Q: The target is a bacterial Fe-S hydro-lyase tartrate dehydratase beta-type catalytic domain-containing protein, possibly one domain of it: MKTLKYPFSQAMVRELHVGDMVNITGKIFTGRDSVHKYLHEGNPSPVNLRNQIIYHCGPVVLKDKKTGKYRVVAAGPTTSSREEPYQWQVIRDHGLVGVIGKGGMGPKTLNACREYGCVYFHAIGGAAQVLAERIKSVDGVYLEQFGSPEAIWELTVEDFPVVVTIDSHGNSLHQQVLESSQSVLKELIGQGH

The starting binder is a nanobody: QVQLQESGGGLVQPGGSLRLSCAASGGTSSNSSMSWVRQAPGEGREWVSSINLSSGSIFYADSVKGRFTIARDNVKNTLYLLMDSLKSDDTAVYYCAKWEWTSSGSFKEHWGQGTQVTVSS

Co-folded model of the target and the binder:
């Protein structure tokens, strides 16, 4: 189990490889479809995303009326492939070093991770409440006009559990697993002839 | 205080061309973008093209790539949209927009009043 601790850098994520299990501690930002489309359209980011990590997540966040503070009560990942049209450009233009989600990403994201020094992490730990327990504070919210799940939430996390499934060296666990499954199928078909 | 005023709309035949202009005044934030956004009757707003003012990078919606060209004159503080090979689907009110983040962290969006483009079939 490796630890990735804020502040992050390209050099740190260049040391990661597909299959590495990692605990992330520090600052991350959420972003779903509306955030990615907004940034893809060339619009200015409300926060400096250089060397930051975006989490594909629409968190359930409650506001304490007495204190005005926010608390995350659910924070499961959303399906990352919806962001494939946008993610590569957000990595290029904003200097992300990490993306967290589920289900994997495609070739545009793979190429951007290699070229610009970014990795894709698959969230682990199962239930959304387990992941929410690793979120220790809400430090800000931006673009709330997109609706609460679609806003950028600035979060502090401790020991947030992930696995590297796309590294910065052109390797994808999703592609490796698929190719292995296809190779086994080809062997079976070949033997049956 | 940012003010945006569009001009250059009109009636044009399919296959024709138009140049839209957006005169901008006020606002000095480099953390901003300027955009063209259009709205056809009964439709929602559709993003067309943007320039990021800090990077100078240019962006187009897939529906207009290769037909439209965005450009900016920094001296006149004017945004242009050169529209070629116009289609009936391009009929809309075209808005100039500016999105910026102030040094205090406030988000501001600014819109012009729009200019009508009609492509008659």
């Amino acid at each position: 189990m490796k630890t990735l601790k804020y502040p992050f850098s390209q050099a740190m994520v260049r040391e990661l490889h597909v299959g590495d299990m990692v605990n992330i501690t520090g600052k991350i930002f959420t972003g779903r479809d509306s955030v990615h489309k907004y940034l893809h359209e060339g619009n200015p980011s409300p926060v400096n995303l250089r060397n930051q990590i975006i989490y594909h997540c629409g968190p359930v966040v409650l506001k304490d009326k007495k204190t005005g503070k926010y608390r995350v009560v659910a924070a499961g990942p959303t399906t990352s492939s919806r962001e494939e049209p946008y993610q590569w450009q957000v990595i290029r233009d904003h200097g992300l070093v990490g993306v967290i989600g589920k289900g994997g990403m495609g070739p545009k994201t793979l190429n951007a991770c290699r070229e610009y020094g970014c990795v894709y992490f698959h969230a682990i730990g199962g239930a959304a409440q387990v992941l929410a327990e690793r979120i220790k504070s809400v430090d800000g919210v931006y673009l709330e006009q997109f609706g609460s799940p679609e806003a950028i939430w600035e979060l502090t996390v401790e020991d947030f559990p992930v696995v590297v499934t796309i590294d910065s060296h052109g390797n994808s666990l999703h592609q490796q697993v698929l190719e292995s499954s296809q190779s086994v199928l080809k062997e079976l078909i070949g033997q049956g002839h | 205080q940012v003010q945006l005023q569009e001009s250059g709309g009109g009636l044009v035949q399919p296959g024709g061309s138009l140049r839209l202009s957006c005169a901008a005044s006020g606002g000095t934030s480099s953390n901003s973008s300027m955009s063209w956004v259009r709205q056809a009757p009964g439709e929602g707003r559709e993003w067309v093209s943007s320039i990021n003012l800090s990077s100078g990078s240019i962006f187009y919606a897939d529906s207009v790539k290769g037909r439209f060209t965005i450009a900016r004159d920094n001296v006149k503080n004017t945004l242009y949209l050169l529209m070629d090979s116009l289609k009936s689907d391009d009929t809309a009110v075209y808005y100039c927009a500016k999105w910026e983040w102030t040094s205090s962290g406030s988000f501001k969006e600014h819109w012009g009043q729009g200019t009508q483009v009609t492509v008659s079939s």

How does it sit on the target?

A: All structures and binding outcomes here are computed, with no experimental support. Numbering runs sequentially along each chain, without an antibody scheme.

In the binder's CDR3, W99 and F107 rest against target Y38. Binder W101 hydrogen-bonds to target Y38 and the P44 backbone, and lies against target P44, P46 and L143. Binder S33 in CDR1 hydrogen-bonds to target N43, while S50 and N52 in CDR2 bond to the backbones of target E41 and G42, respectively. Binder F59 covers target E41, G42 and Q89, and framework W47 also meets that glutamate.

Q: Are the binder mutations W99->P and W101->I tolerated without loss of affinity?

A: No, predicted affinity drops sharply, and the mutant cannot be placed reliably. Both tryptophans touching target Y38 are gone, and neither new side chain can hydrogen-bond, which may explain the loss.

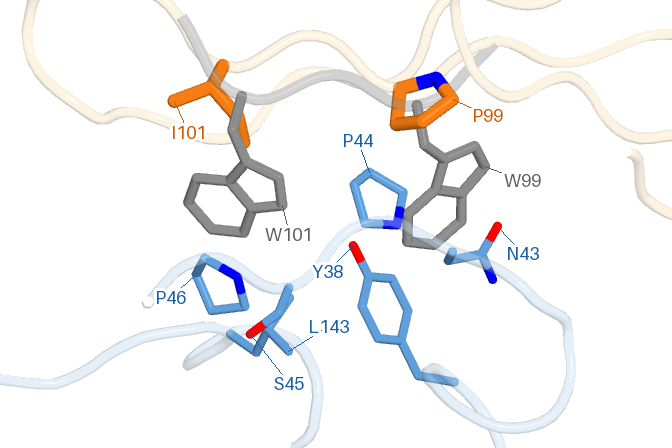
W99->P and W101->I are overlaid on the lead's pose, with old side chains gray, new ones orange, and target residues including Y38 and P44 blue. Here and below, any dashes link polar atoms that lie close in one sampled model; the description keeps to bonds found in a majority of the models.

Q: Is the S32->Y, S33->P mutant a poorer binder than the current lead?

A: Yes, it is predicted to be far poorer, with no clear binding mode. Binder S32 only grazes target P44, but S33 bonds to target N43. Proline lacks that hydroxyl and may also distort CDR1.

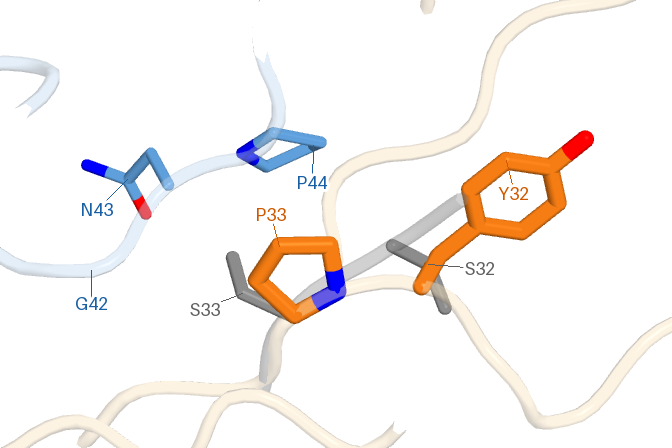
S32->Y and S33->P are overlaid near target N43 and P44.

Q: Would N52->Q with W99->L strengthen the grip?

A: No, the modelled grip is much weaker and the placement uncertain. The longer glutamine may miss the bond to target G42, while leucine offers target Y38 less surface.

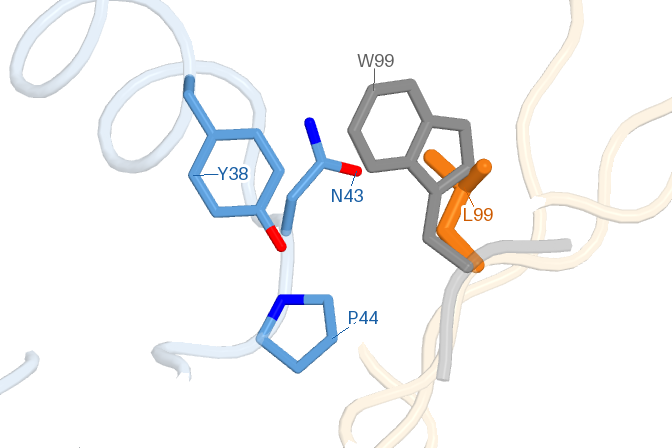
W99->L is superimposed beside target Y38, N43 and P44.

Q: Tell me whether N31->Y with S35->R affects binding.

A: It seems to: predicted binding weakens greatly, leaving no dependable pose. Binder N31 brushes target P44 and S45, and binder S35 brushes target N43. Larger side chains may not fit there.

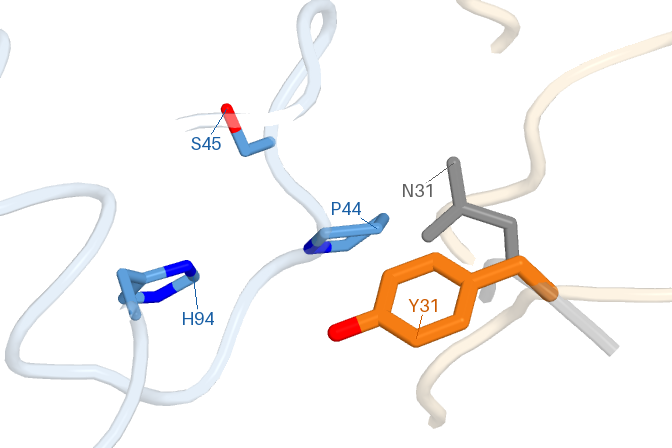
N31->Y is overlaid near target P44, S45 and H94.

Q: Would you expect N31->F with S50->Y to destabilise the complex?

A: Yes, severe destabilisation is expected, and the new contacts are unresolved. The binder's small S50 bonds to the target's E41 backbone, where a ring could crowd the interface.

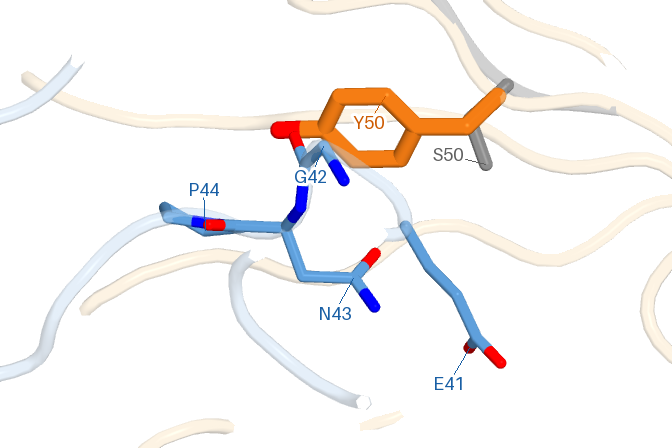
S50->Y is superimposed beside target E41, G42 and N43.

Q: Does affinity survive S32->I with F107->L?

A: No, computed affinity falls steeply, with no settled pose. Isoleucine adds bulk near target P44, and leucine replaces a ring against target Y38. Either could be responsible.

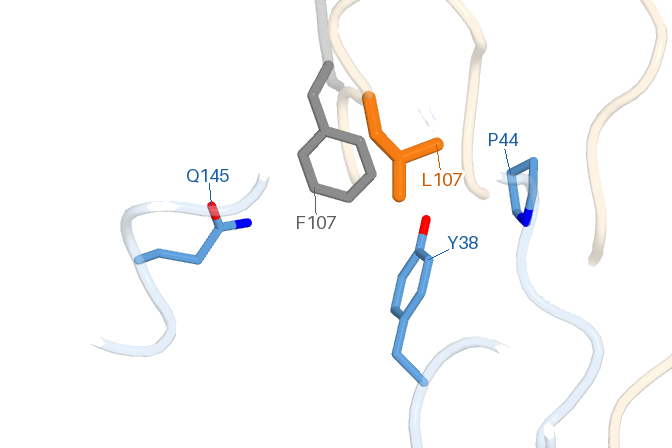
F107->L is overlaid near target Y38 and Q145.

Q: Does S32->G with E100->D make a poorer binder?

A: Yes, a far poorer one in the prediction, with no trustworthy placement. The contacts don't explain this: binder S32 hardly reaches target P44, and binder E100 has no consistent partner.

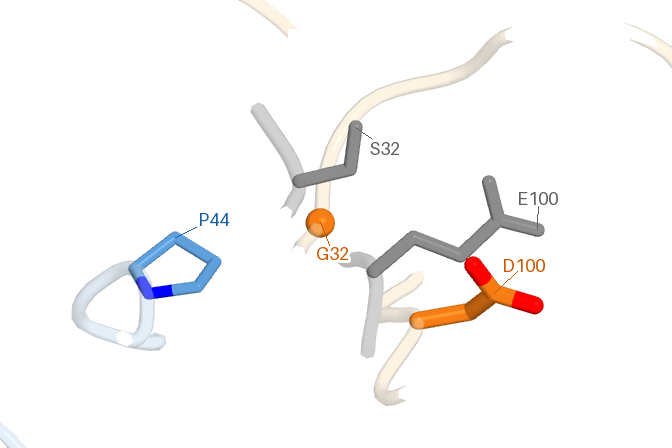
S32->G and E100->D appear with target P44.

Q: Would S32->T with S50->F tighten the hold?

A: No, the predicted hold is much looser and its geometry unclear. Phenylalanine cannot supply serine's hydrogen bond to target E41, and its bulk may interfere too.

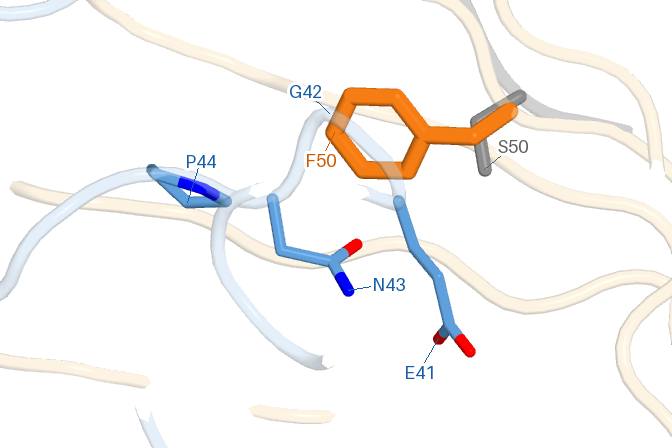
S50->F is overlaid near target E41, G42 and N43.

Q: Tell me whether S32->G with F107->Y changes binding.

A: Apparently so: modelled binding is far weaker, without a reliable pose. Tyrosine adds a hydroxyl to the ring against target Y38, but S32->G also features in an earlier loss, so the cause is ambiguous.

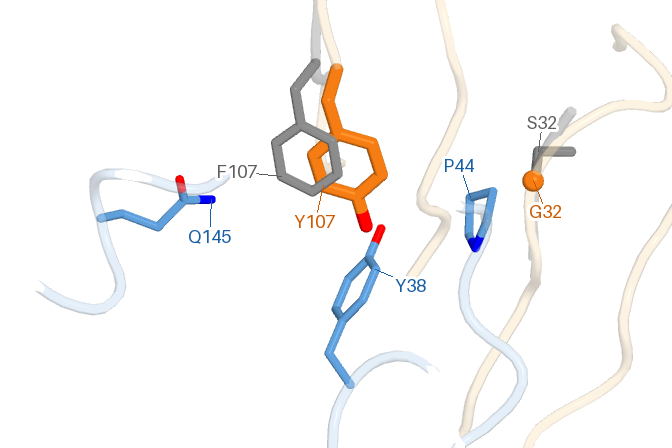
S32->G and F107->Y are superimposed beside target Y38, P44 and Q145.

Q: Should W101->T with F107->A destabilise the complex?

A: Yes, it is predicted to be much less stable, with no definite arrangement. These short side chains probably give up much of the packing on target Y38, P44, P46 and L143.

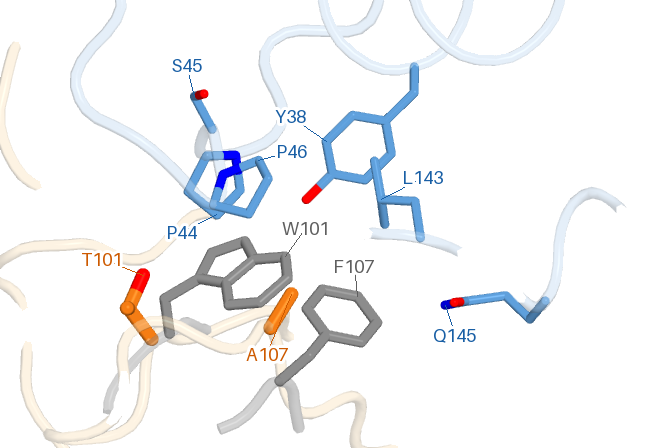
W101->T and F107->A are overlaid near target Y38, P44, P46 and L143.

Q: Is W99->R with W101->Y tolerated?

A: No, much of the predicted affinity is lost, and the pose is doubtful. Arginine brings charge to a packing contact with target Y38, and tyrosine may not reproduce tryptophan's hydrogen bonds.

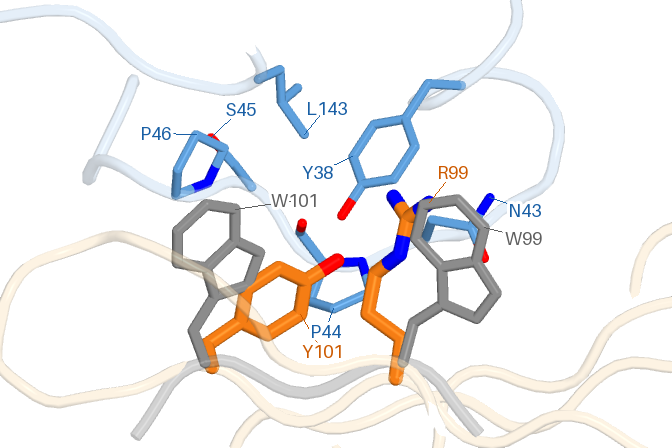
W99->R and W101->Y are superimposed beside target Y38, P44 and P46.

Q: Is the N31->W, W101->Y mutant poorer than the current lead?

A: Yes, it is computed to bind far worse and has no clear placement. Tyrosine may fit target P44 and P46 badly, or the new tryptophan may crowd a formerly glancing contact.

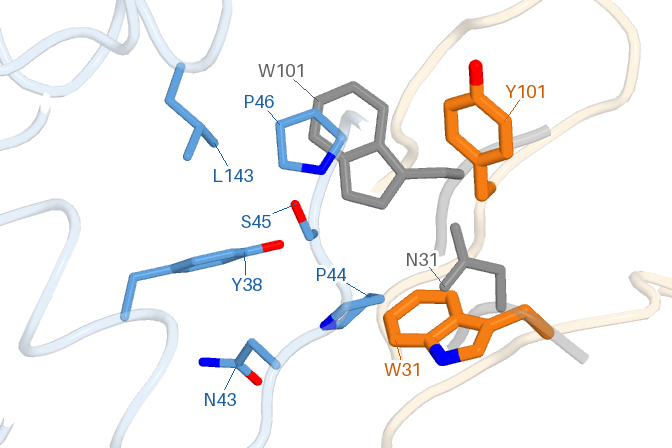
N31->W and W101->Y are overlaid near target P44, S45 and P46.

Q: Would W99->Y with W101->N improve the grip?

A: No, the expected grip weakens drastically, and the new contacts are uncertain. Both side chains shrink, and polar asparagine probably covers the target's proline rings poorly.

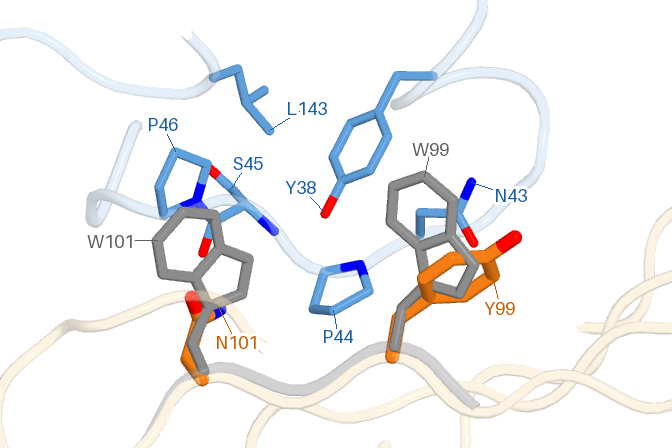
W99->Y and W101->N are superimposed beside target Y38, P44 and P46.

Q: Tell me whether S32->A with I58->L affects binding.

A: It seems to: predicted binding improves, and this mutant becomes the current lead. Alanine skims target P44 just as serine does, and neither residue at binder position 58 keeps a target contact, so the contacts leave the gain unexplained.

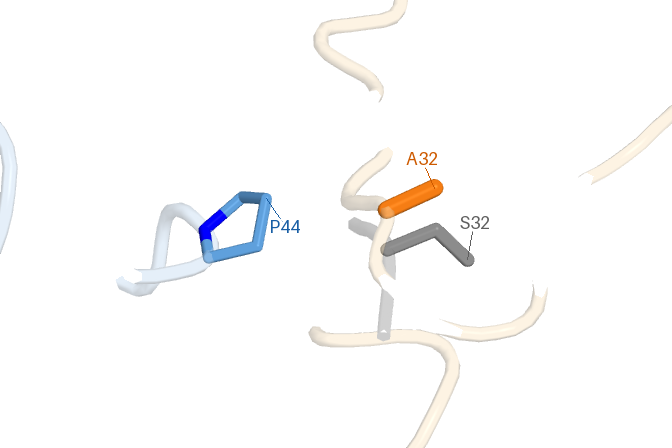
S32->A appears beside target P44.

Q: Would you expect W101->L with F107->L to destabilise that complex?

A: No, it is predicted to be greatly stabilised, and both mutations join the current lead. Binder L101 stays against target P44 and P46, giving up tryptophan's hydrogen bonds and its contact with target L143. Binder F107 touches target Y38 and Q145 in the preceding lead; leucine keeps both and also reaches target L143.

The leucines may fit this largely nonpolar surface better than the rigid rings. Neither earns the credit alone, and F107->L fares badly alongside S32->I, so context probably matters.

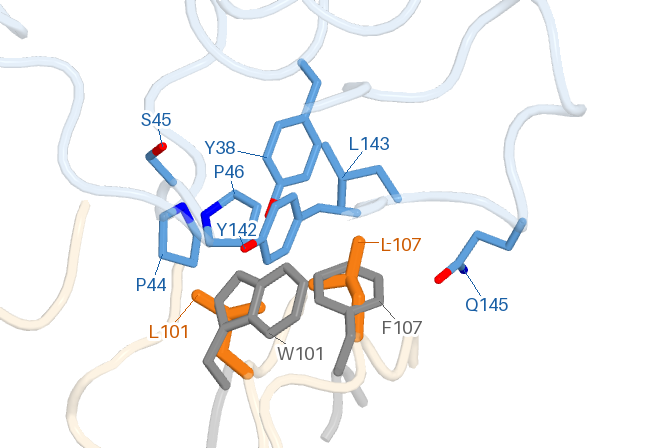
W101->L and F107->L appear with target Y38, P44, P46, L143 and Q145.

Q: Is N52->G with L107->R tolerated without loss of affinity?

A: No, modelled affinity falls far below the current lead's, with no convincing pose. Glycine removes the side chain bonding to target G42, and arginine puts charge where leucine meets target Y38 and L143. Both could hurt.

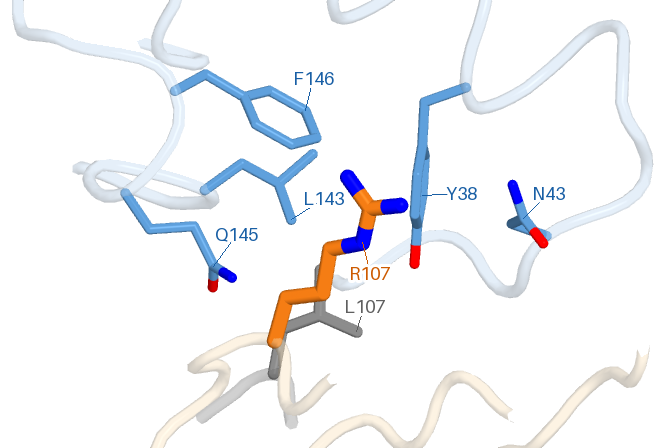
L107->R is overlaid near target Y38, L143 and Q145.

Q: Is the N52->T, F59->H mutant a poorer binder?

A: Yes, it is predicted to be poorer. Threonine retains the bond to the target's G42 backbone. Histidine still lies against target E41 and G42, but hydrogen-bonds to target Q89 where phenylalanine packs against it. That bond may not repay the lost nonpolar contact, though threonine could also contribute.

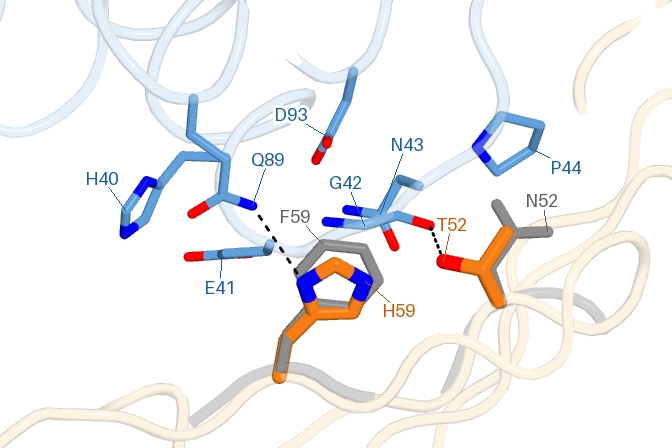
N52->T and F59->H appear with target E41, G42 and Q89.

Q: Would S33->H with S50->H strengthen the grip?

A: No, the computed grip is far weaker and the placement unreliable. The serines bond to target N43 and the E41 backbone, and histidines are probably too bulky to take their places.

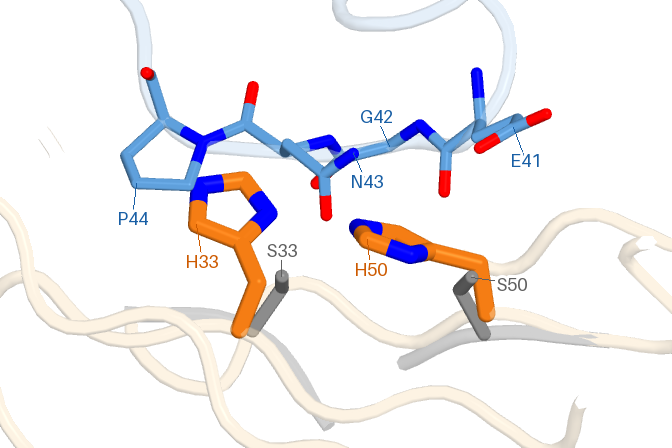
S33->H and S50->H are superimposed beside target E41 and N43.

Q: Which design is best overall?

A: The one carrying S32->A, I58->L, W101->L and F107->L, with a confidently modelled interface and far better predicted binding than the start: QVQLQESGGGLVQPGGSLRLSCAASGGTSSNASMSWVRQAPGEGREWVSSINLSSGSLFYADSVKGRFTIARDNVKNTLYLLMDSLKSDDTAVYYCAKWELTSSGSLKEHWGQGTQVTVSS

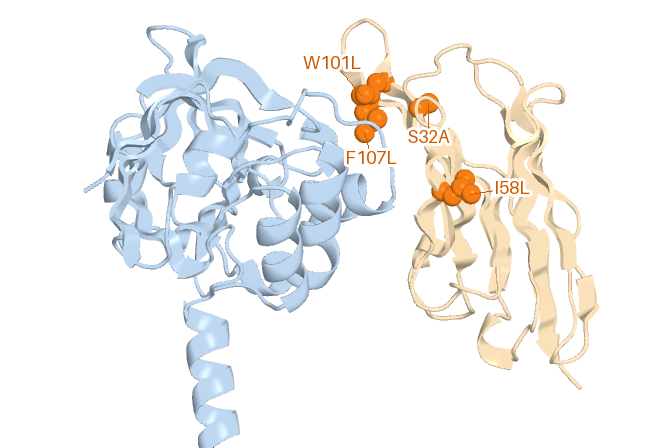
The whole complex shows the target in pale blue and the binder in pale orange, with mutated side chains as orange spheres.

Q: What does this target want from a binder?

A: The predictions favor paired leucines in CDR3: L101 against target P44 and P46, and L107 against target Y38, L143 and Q145. They favor keeping small polar side chains at binder S33, S50 and N52, which bond to target N43 and the E41 and G42 backbones, respectively. Aromatic binder residues complete the interface: W47 on target E41, F59 on target E41, G42 and Q89, and W99, now on target N43. Binder A32 and L58 are favored together despite little direct contact.

The predictions disfavor rings at binder positions 31 and 50, proline or histidine at 33, polar replacements at 101, arginine or alanine at 107, and replacing W99. These cautions are inferences, since every mutation comes paired with another.